The target is a YodC family protein from Enterobacteriaceae.

Target sequence: MQWKNGDTVRLKSGGPVMTIVDFSTFQKGHVCEWFVGNELKREVFPADALVSAKKQKVNNLLNKNAI

Starting antibody Fv, with each chain numbered sequentially: VH: EVQLVQSGGGLVKPGGSLRLSCAASGITISFSDMSWVRQAPGKGLEWVSVITIIGNTYYADSVKGRFTISRDNSKNTLYLQMNSLRAEDTAVYYCARFERVDYSSFYLAYWGQGTLVTVSS VL: DIQMTQSPSSLSASVGDRVTITCRASQSIGNYLNWYQQKPGKAPKLLIYAASNLASGVPSRFSGSGSETEFTLTISSLHPDDFATYYCQQSYDEGPGTFGQGTKVEIK

Here is the predicted structure of the unmutated complex.
Amino acid sequence: MQWKNGDTVRLKSGGPVMTIVDFSTFQKGHVCEWFVGNELKREVFPADALVSAKKQKVNNLLNKNAI
Amino acid sequence: EVQLVQSGGGLVKPGGSLRLSCAASGITISFSDMSWVRQAPGKGLEWVSVITIIGNTYYADSVKGRFTISRDNSKNTLYLQMNSLRAEDTAVYYCARFERVDYSSFYLAYWGQGTLVTVSS
Amino acid sequence: DIQMTQSPSSLSASVGDRVTITCRASQSIGNYLNWYQQKPGKAPKLLIYAASNLASGVPSRFSGSGSETEFTLTISSLHPDDFATYYCQQSYDEGPGTFGQGTKVEIK
């Protein structure tokens, strides 16, 4: 699986949505970032552990309620 | 052009401390995995330490607990703090930058000029 | 711990000779092997990566072959500039890899 910096992903096993920001050559994996509260978290994951987690479409009910 | 310029070596007695520096230009050091590799006089190359792009650190068993790799991103400089030095730590120390081939393979692309550390009574 | 054993430890050869250096791994390492050249007083320079790929700017007289446990660096026609010590490095395990002990090439 080929990923690019900027891709929105999560672990195949679940967990938070993360952004791919770079690659660690030594660790052989993508640098993923996400927030827990105000704290930025960074961790390296192998490409095979990741799946796409692109944002879901905006909920149409949310748009109705905003009116 | 990438350059790694080293400093901080010298003569020290057993049990002493030194800090090696490796100032980078042409790259931002925090965007790279970096390594220290040493070479004892008349001997081969031996891996010492690695710091990764996210700041994870790794050490050879022979230096674990005595050496600390770090970096200062504002100075674009890699460091090796060497404590409790022993005669067998006598070597030329090189800093080097990892280069990725693909997901699974790498090599050390850019090397500093080397810094001699001598640990002797 | 993966050990890398080079042979020979040293050799003498004449300009124009074909030189072959062997590196053996204590376990299978696929093609995750690099070759470096080091001249006296200088830092190592990459020659070959991933067993057989020539690094940029390296003369075509250098070549690498092998896989798994047995690897060879060949200099097809030795030049005076090739006086150096050559090191293999495995990049297979999660460590930064281990180096062979080196092969010193002396030119007559």

The structures and binding effects described here may be plausible, but all were computed and none was measured.

Heavy-chain I54V lowered predicted affinity relative to the starting design. The isoleucine, in CDR-H2, lay against target V31, R42 and V44, and valine reached the same residues. Valine keeps the β-branch but is a carbon shorter, so it probably filled this largely nonpolar patch less completely. The starting design remained the current lead.

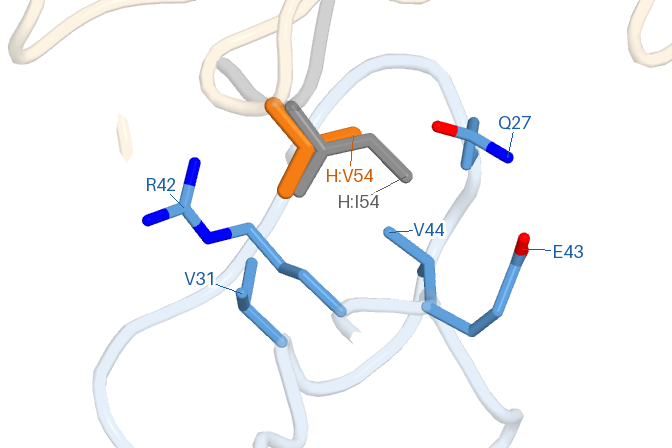
Heavy-chain I54V near target V31, R42 and V44, with the old side chain in gray, the new one in orange and target residues in blue. These views use one predicted model apiece and draw its polar contacts as dashes; the description keeps to bonds found in a majority of the models.

With heavy-chain I54L, the modelled interface deteriorated sharply. The variant could not be placed reliably on the target, leaving no new contacts to compare with those of isoleucine. Leucine is just as large and hydrophobic but branches farther from the backbone, which suggests that shape mattered beside target V31, R42 and V44. I54 was retained.

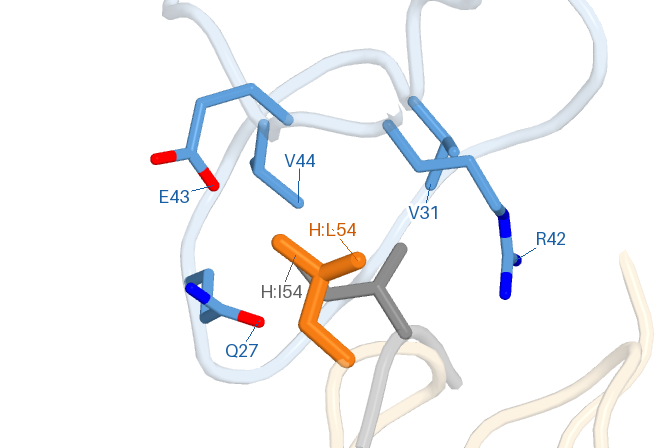
Heavy-chain I54L with target Q27, V31, R42, E43 and V44.

Heavy-chain S104G left predicted affinity essentially unchanged. This CDR-H3 serine hydrogen-bonded to target K28 through its backbone, and glycine did the same. A main-chain bond needs no particular side chain, which probably explains why the hydroxyl was dispensable. The substitution was not carried forward.

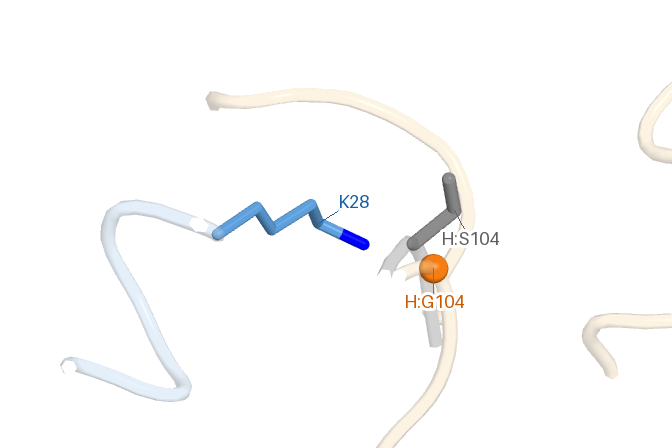
Heavy-chain S104G beside target K28.

Light-chain E94N gave a predicted gain. The glutamate, in CDR-L3, only grazed target F26, and the asparagine did likewise. The substitution shortened the side chain and removed a negative charge at the edge of the interface, but the contacts did not reveal why the variant was favored. It became the current lead.

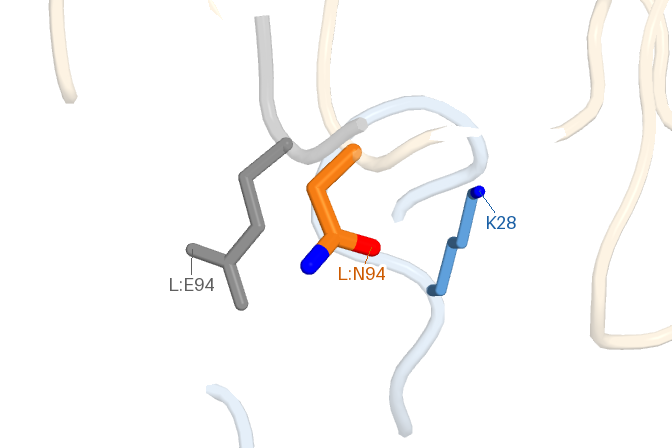
Light-chain E94N with target K28.

Heavy-chain F106Y made a poorer predicted binder than the current lead. Both aromatic rings rested against target T25 from CDR-H3, so no lost contact accounted for the result. The added hydroxyl found no hydrogen-bond partner on the target and may have been costly to accommodate. Phenylalanine stayed.

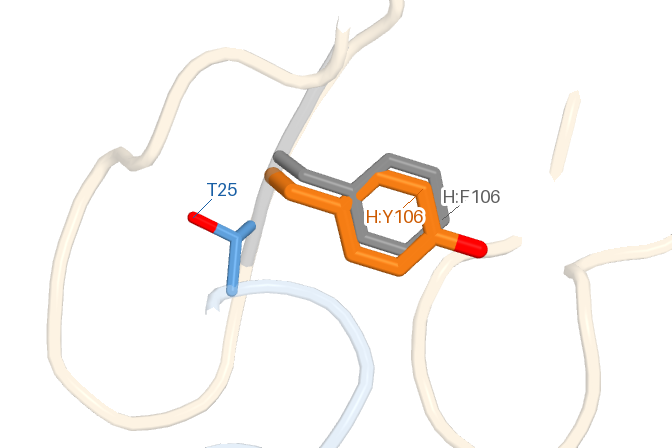
Heavy-chain F106Y next to target T25.

Heavy-chain Y58L brought a large predicted loss. In the current lead, this CDR-H2 tyrosine packed against target F26, a loop residue also contacted by heavy-chain D33, V50, T52 and F98 and by light-chain P96. The leucine variant had no dependable bound pose. A smaller aliphatic side chain probably could not replace the broad ring as a wall of the pocket around F26, and Y58 was kept.

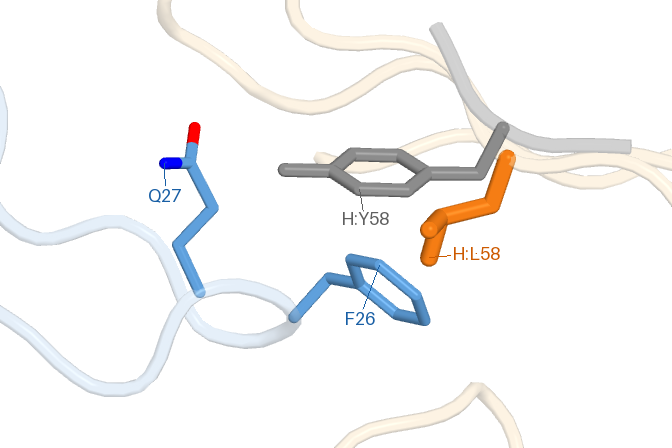
Heavy-chain Y58L with target F26 and Q27, the variant superimposed on the earlier design's pose.

Predicted affinity was far lower with heavy-chain F98R. The CDR-H3 phenylalanine had lain against target T25 and F26, whereas the position of the arginine variant on the target was uncertain. Exchanging a hydrophobic ring for a flexible, charged group likely disrupted the same pocket, where the target's phenyl ring offered no countercharge. The current lead was unchanged.

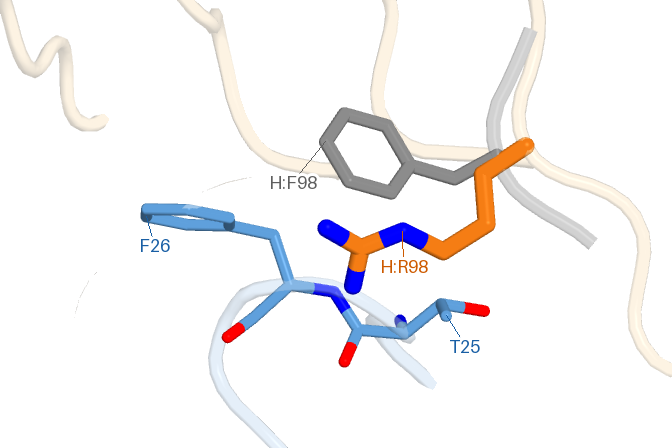
Heavy-chain F98R with target T25 and F26, the variant overlaid on the earlier design's pose.

The heavy-chain Y103Q variant was inferior by the score. From CDR-H3, the tyrosine packed against target Q2, F23, H30 and A47 and hydrogen-bonded to H30 and the backbone of W3. Glutamine preserved the F23 contact and the bond to H30 but lost the rest. Its amide could evidently cover part of the tyrosine's polar role, though probably not the wide packing surface of the ring. Y103 was retained.

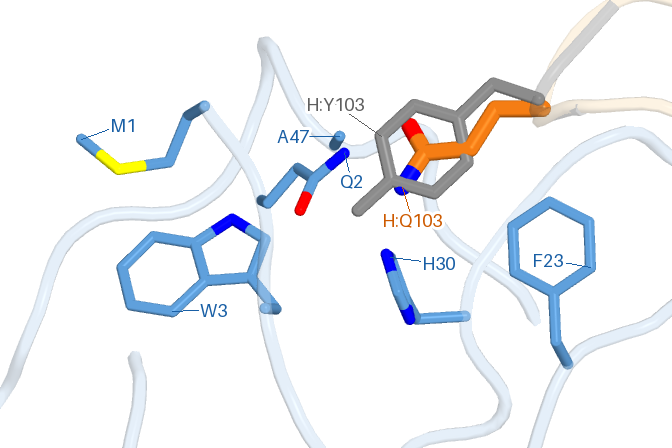
Heavy-chain Y103Q among target M1, Q2, W3, F23, H30 and A47.

Heavy-chain I54K produced a much poorer predicted binder. In the current lead, the isoleucine contacted target V31, R42, E43 and V44; with lysine, no trustworthy arrangement of the complex emerged. Although E43 is acidic, the lysine would also have brought positive charge toward R42 and the valines. Taken with the valine and leucine variants, this suggested a site suited to a β-branched hydrophobic residue of isoleucine's size, and I54 stayed.

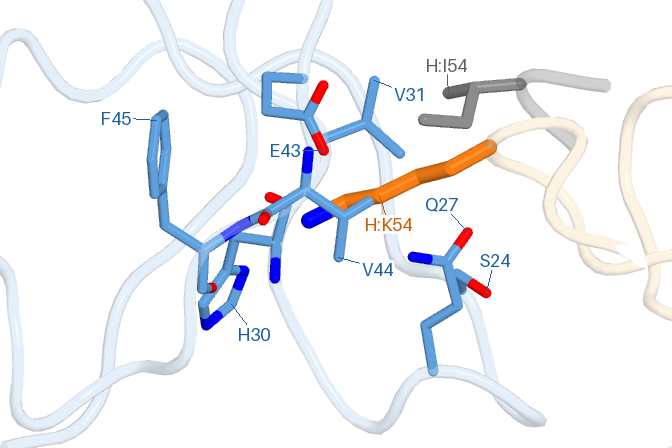
Heavy-chain I54K near target V31, E43 and V44, with the variant placed on the earlier design's pose.

The modelled interface deteriorated greatly with heavy-chain R100Q. The CDR-H3 arginine lay along target F23 and T25, while glutamine kept only the F23 contact. Arginine had formed no salt bridge with the target, so its value may have come from its long stem and flat guanidinium group as packing surfaces. The lost T25 contact may not explain the whole drop. The substitution was discarded.

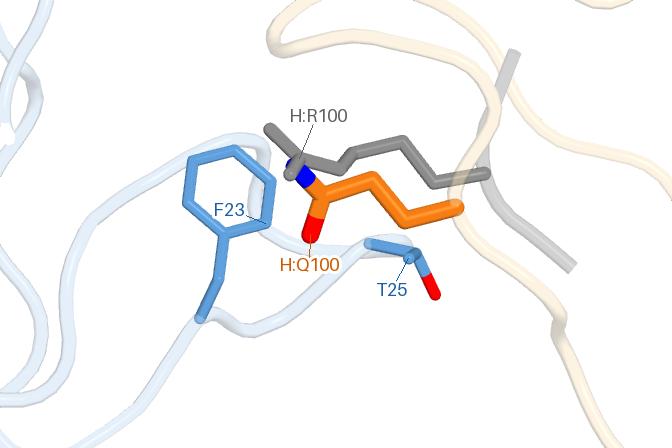
Heavy-chain R100Q alongside target F23 and T25.

Heavy-chain F31R raised predicted affinity. The phenylalanine, in CDR-H1, had made no consistent contact with the target, whereas arginine formed a salt bridge with target D22. Elsewhere, heavy-chain I54 gained contact with target Q27, and heavy-chain Y103 lost its packing against target Q2 and its bond to the W3 backbone. The new charge pair was the likeliest source of the gain, since it put an idle position to use. This variant, which also carried light-chain E94N, became the current lead.

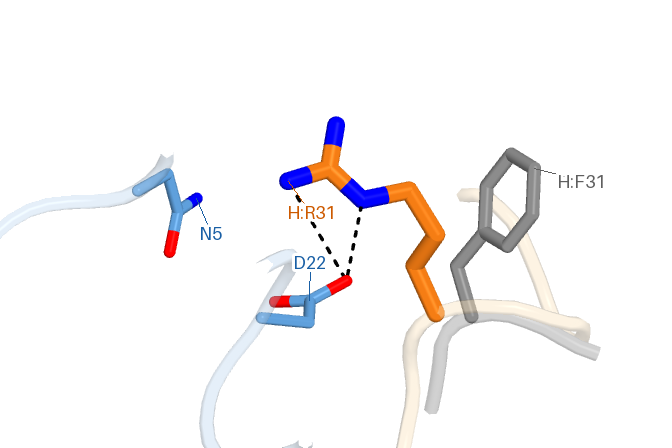
Heavy-chain F31R with target N5 and D22.

Light-chain N94D was about level with the current lead by the score. Asparagine had only brushed target F26 and K28, while aspartate formed a salt bridge with K28. At the edge of the interface, that attraction may have been offset by the cost of stripping water from both charges. The result also argued against removal of negative charge as the sole reason for the earlier E94N gain. N94 was kept.

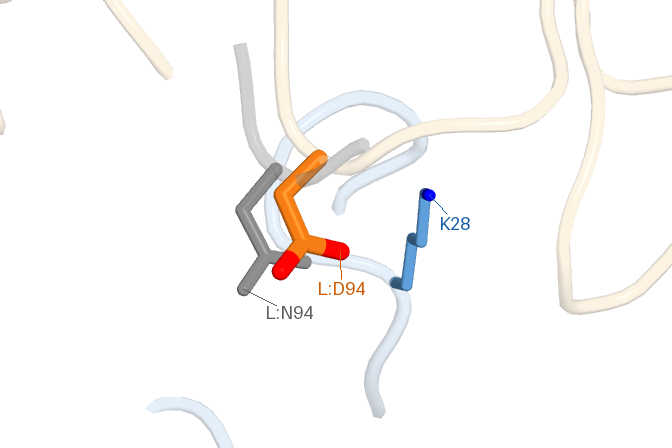
Light-chain N94D beside target K28.

Light-chain N94K likewise made no appreciable difference to predicted affinity. Lysine kept the faint contact with target F26 and lost the one with K28, while heavy-chain Y103 recovered its bond to the target W3 backbone. With neutral, acidic and basic residues faring alike, position 94 appeared fairly indifferent to charge, and the disadvantage of the original glutamate remained unexplained. The current lead stood.

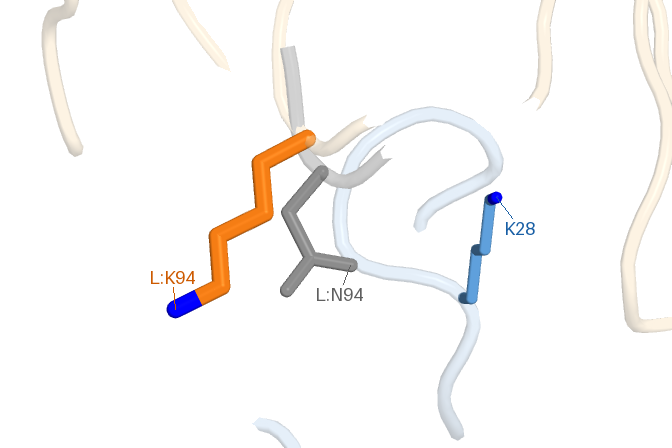
Light-chain N94K and target K28.

Heavy-chain R31I resulted in a predicted loss. The salt bridge to target D22 gave way to a glancing contact, and heavy-chain I54 no longer packed against target Q27. Heavy-chain Y103 regained its bond to the target W3 backbone, but that did not make up the difference. Both phenylalanine and isoleucine were therefore inferior to arginine here, supporting the inference that pairing with D22 mattered. R31 was retained.

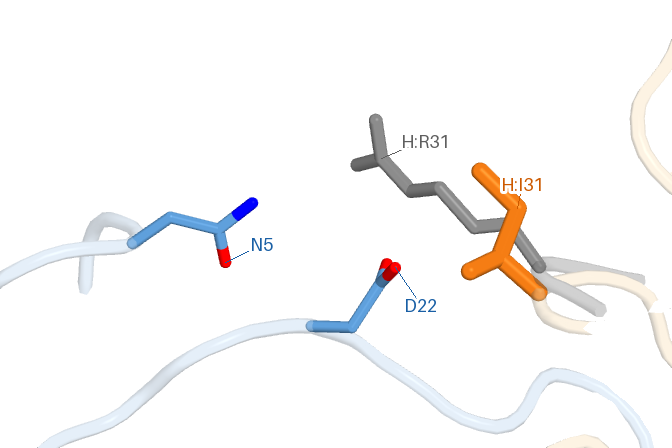
Heavy-chain R31I with target N5 and D22.

The heavy-chain I53D variant was far inferior by the score. The CDR-H2 isoleucine had packed against target D22, S24 and V31, and the aspartate variant settled into no reliable pose. The substitution probably both removed hydrophobic packing and placed a negative charge against D22. I53 stayed.

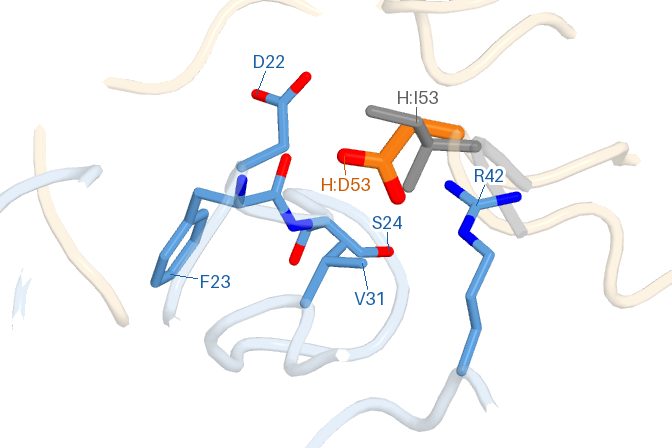
Heavy-chain I53D near target D22, S24 and V31, with the variant superimposed on the earlier design's pose.

The best design overall combined light-chain E94N with heavy-chain F31R. It was a much better predicted binder than the starting design, and its interface was modelled with moderate confidence.

Final sequences: VH: EVQLVQSGGGLVKPGGSLRLSCAASGITISRSDMSWVRQAPGKGLEWVSVITIIGNTYYADSVKGRFTISRDNSKNTLYLQMNSLRAEDTAVYYCARFERVDYSSFYLAYWGQGTLVTVSS VL: DIQMTQSPSSLSASVGDRVTITCRASQSIGNYLNWYQQKPGKAPKLLIYAASNLASGVPSRFSGSGSETEFTLTISSLHPDDFATYYCQQSYDNGPGTFGQGTKVEIK

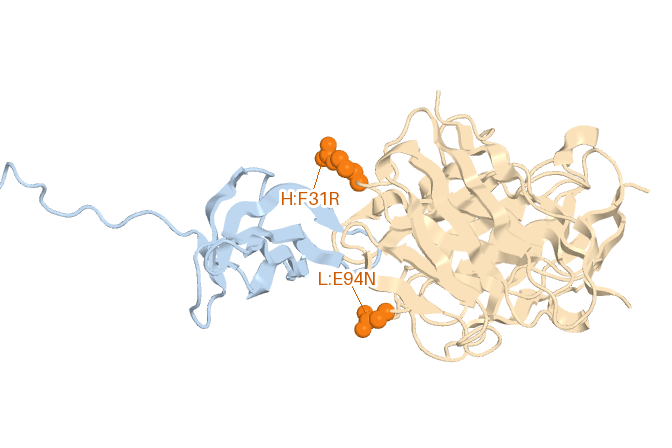
The final complex, with the target in pale blue, the binder in pale orange and side chains that differ from the start as orange spheres.

Taken together, the predictions favored a binder whose heavy chain enclosed the target's T25–Q27 loop and covered the neighboring strands. Around target T25 and F26, they favored aromatic residues at heavy-chain Y58, F98 and F106, with no hydroxyl on the last. Target F23 was best met by the long side chain of heavy-chain R100 and the ring of Y103, which also bonded to target H30. Isoleucine was preferred at heavy-chain 53 and 54, over the surface around target V31, and arginine at heavy-chain 31, opposite target D22. Heavy-chain D33, T52 and N56 supplied hydrogen bonds across target S24 to Q27, but were never varied.

The positions near target K28 were more permissive: heavy-chain 104 accepted serine or glycine, and light-chain 94 accepted asparagine, aspartate or lysine, though glutamate fared less well. The predictions argued against introducing charges at the hydrophobic packing positions, shortening heavy-chain R100, replacing the contacting aromatic rings with smaller side chains, or treating leucine and valine as equivalents of heavy-chain I54.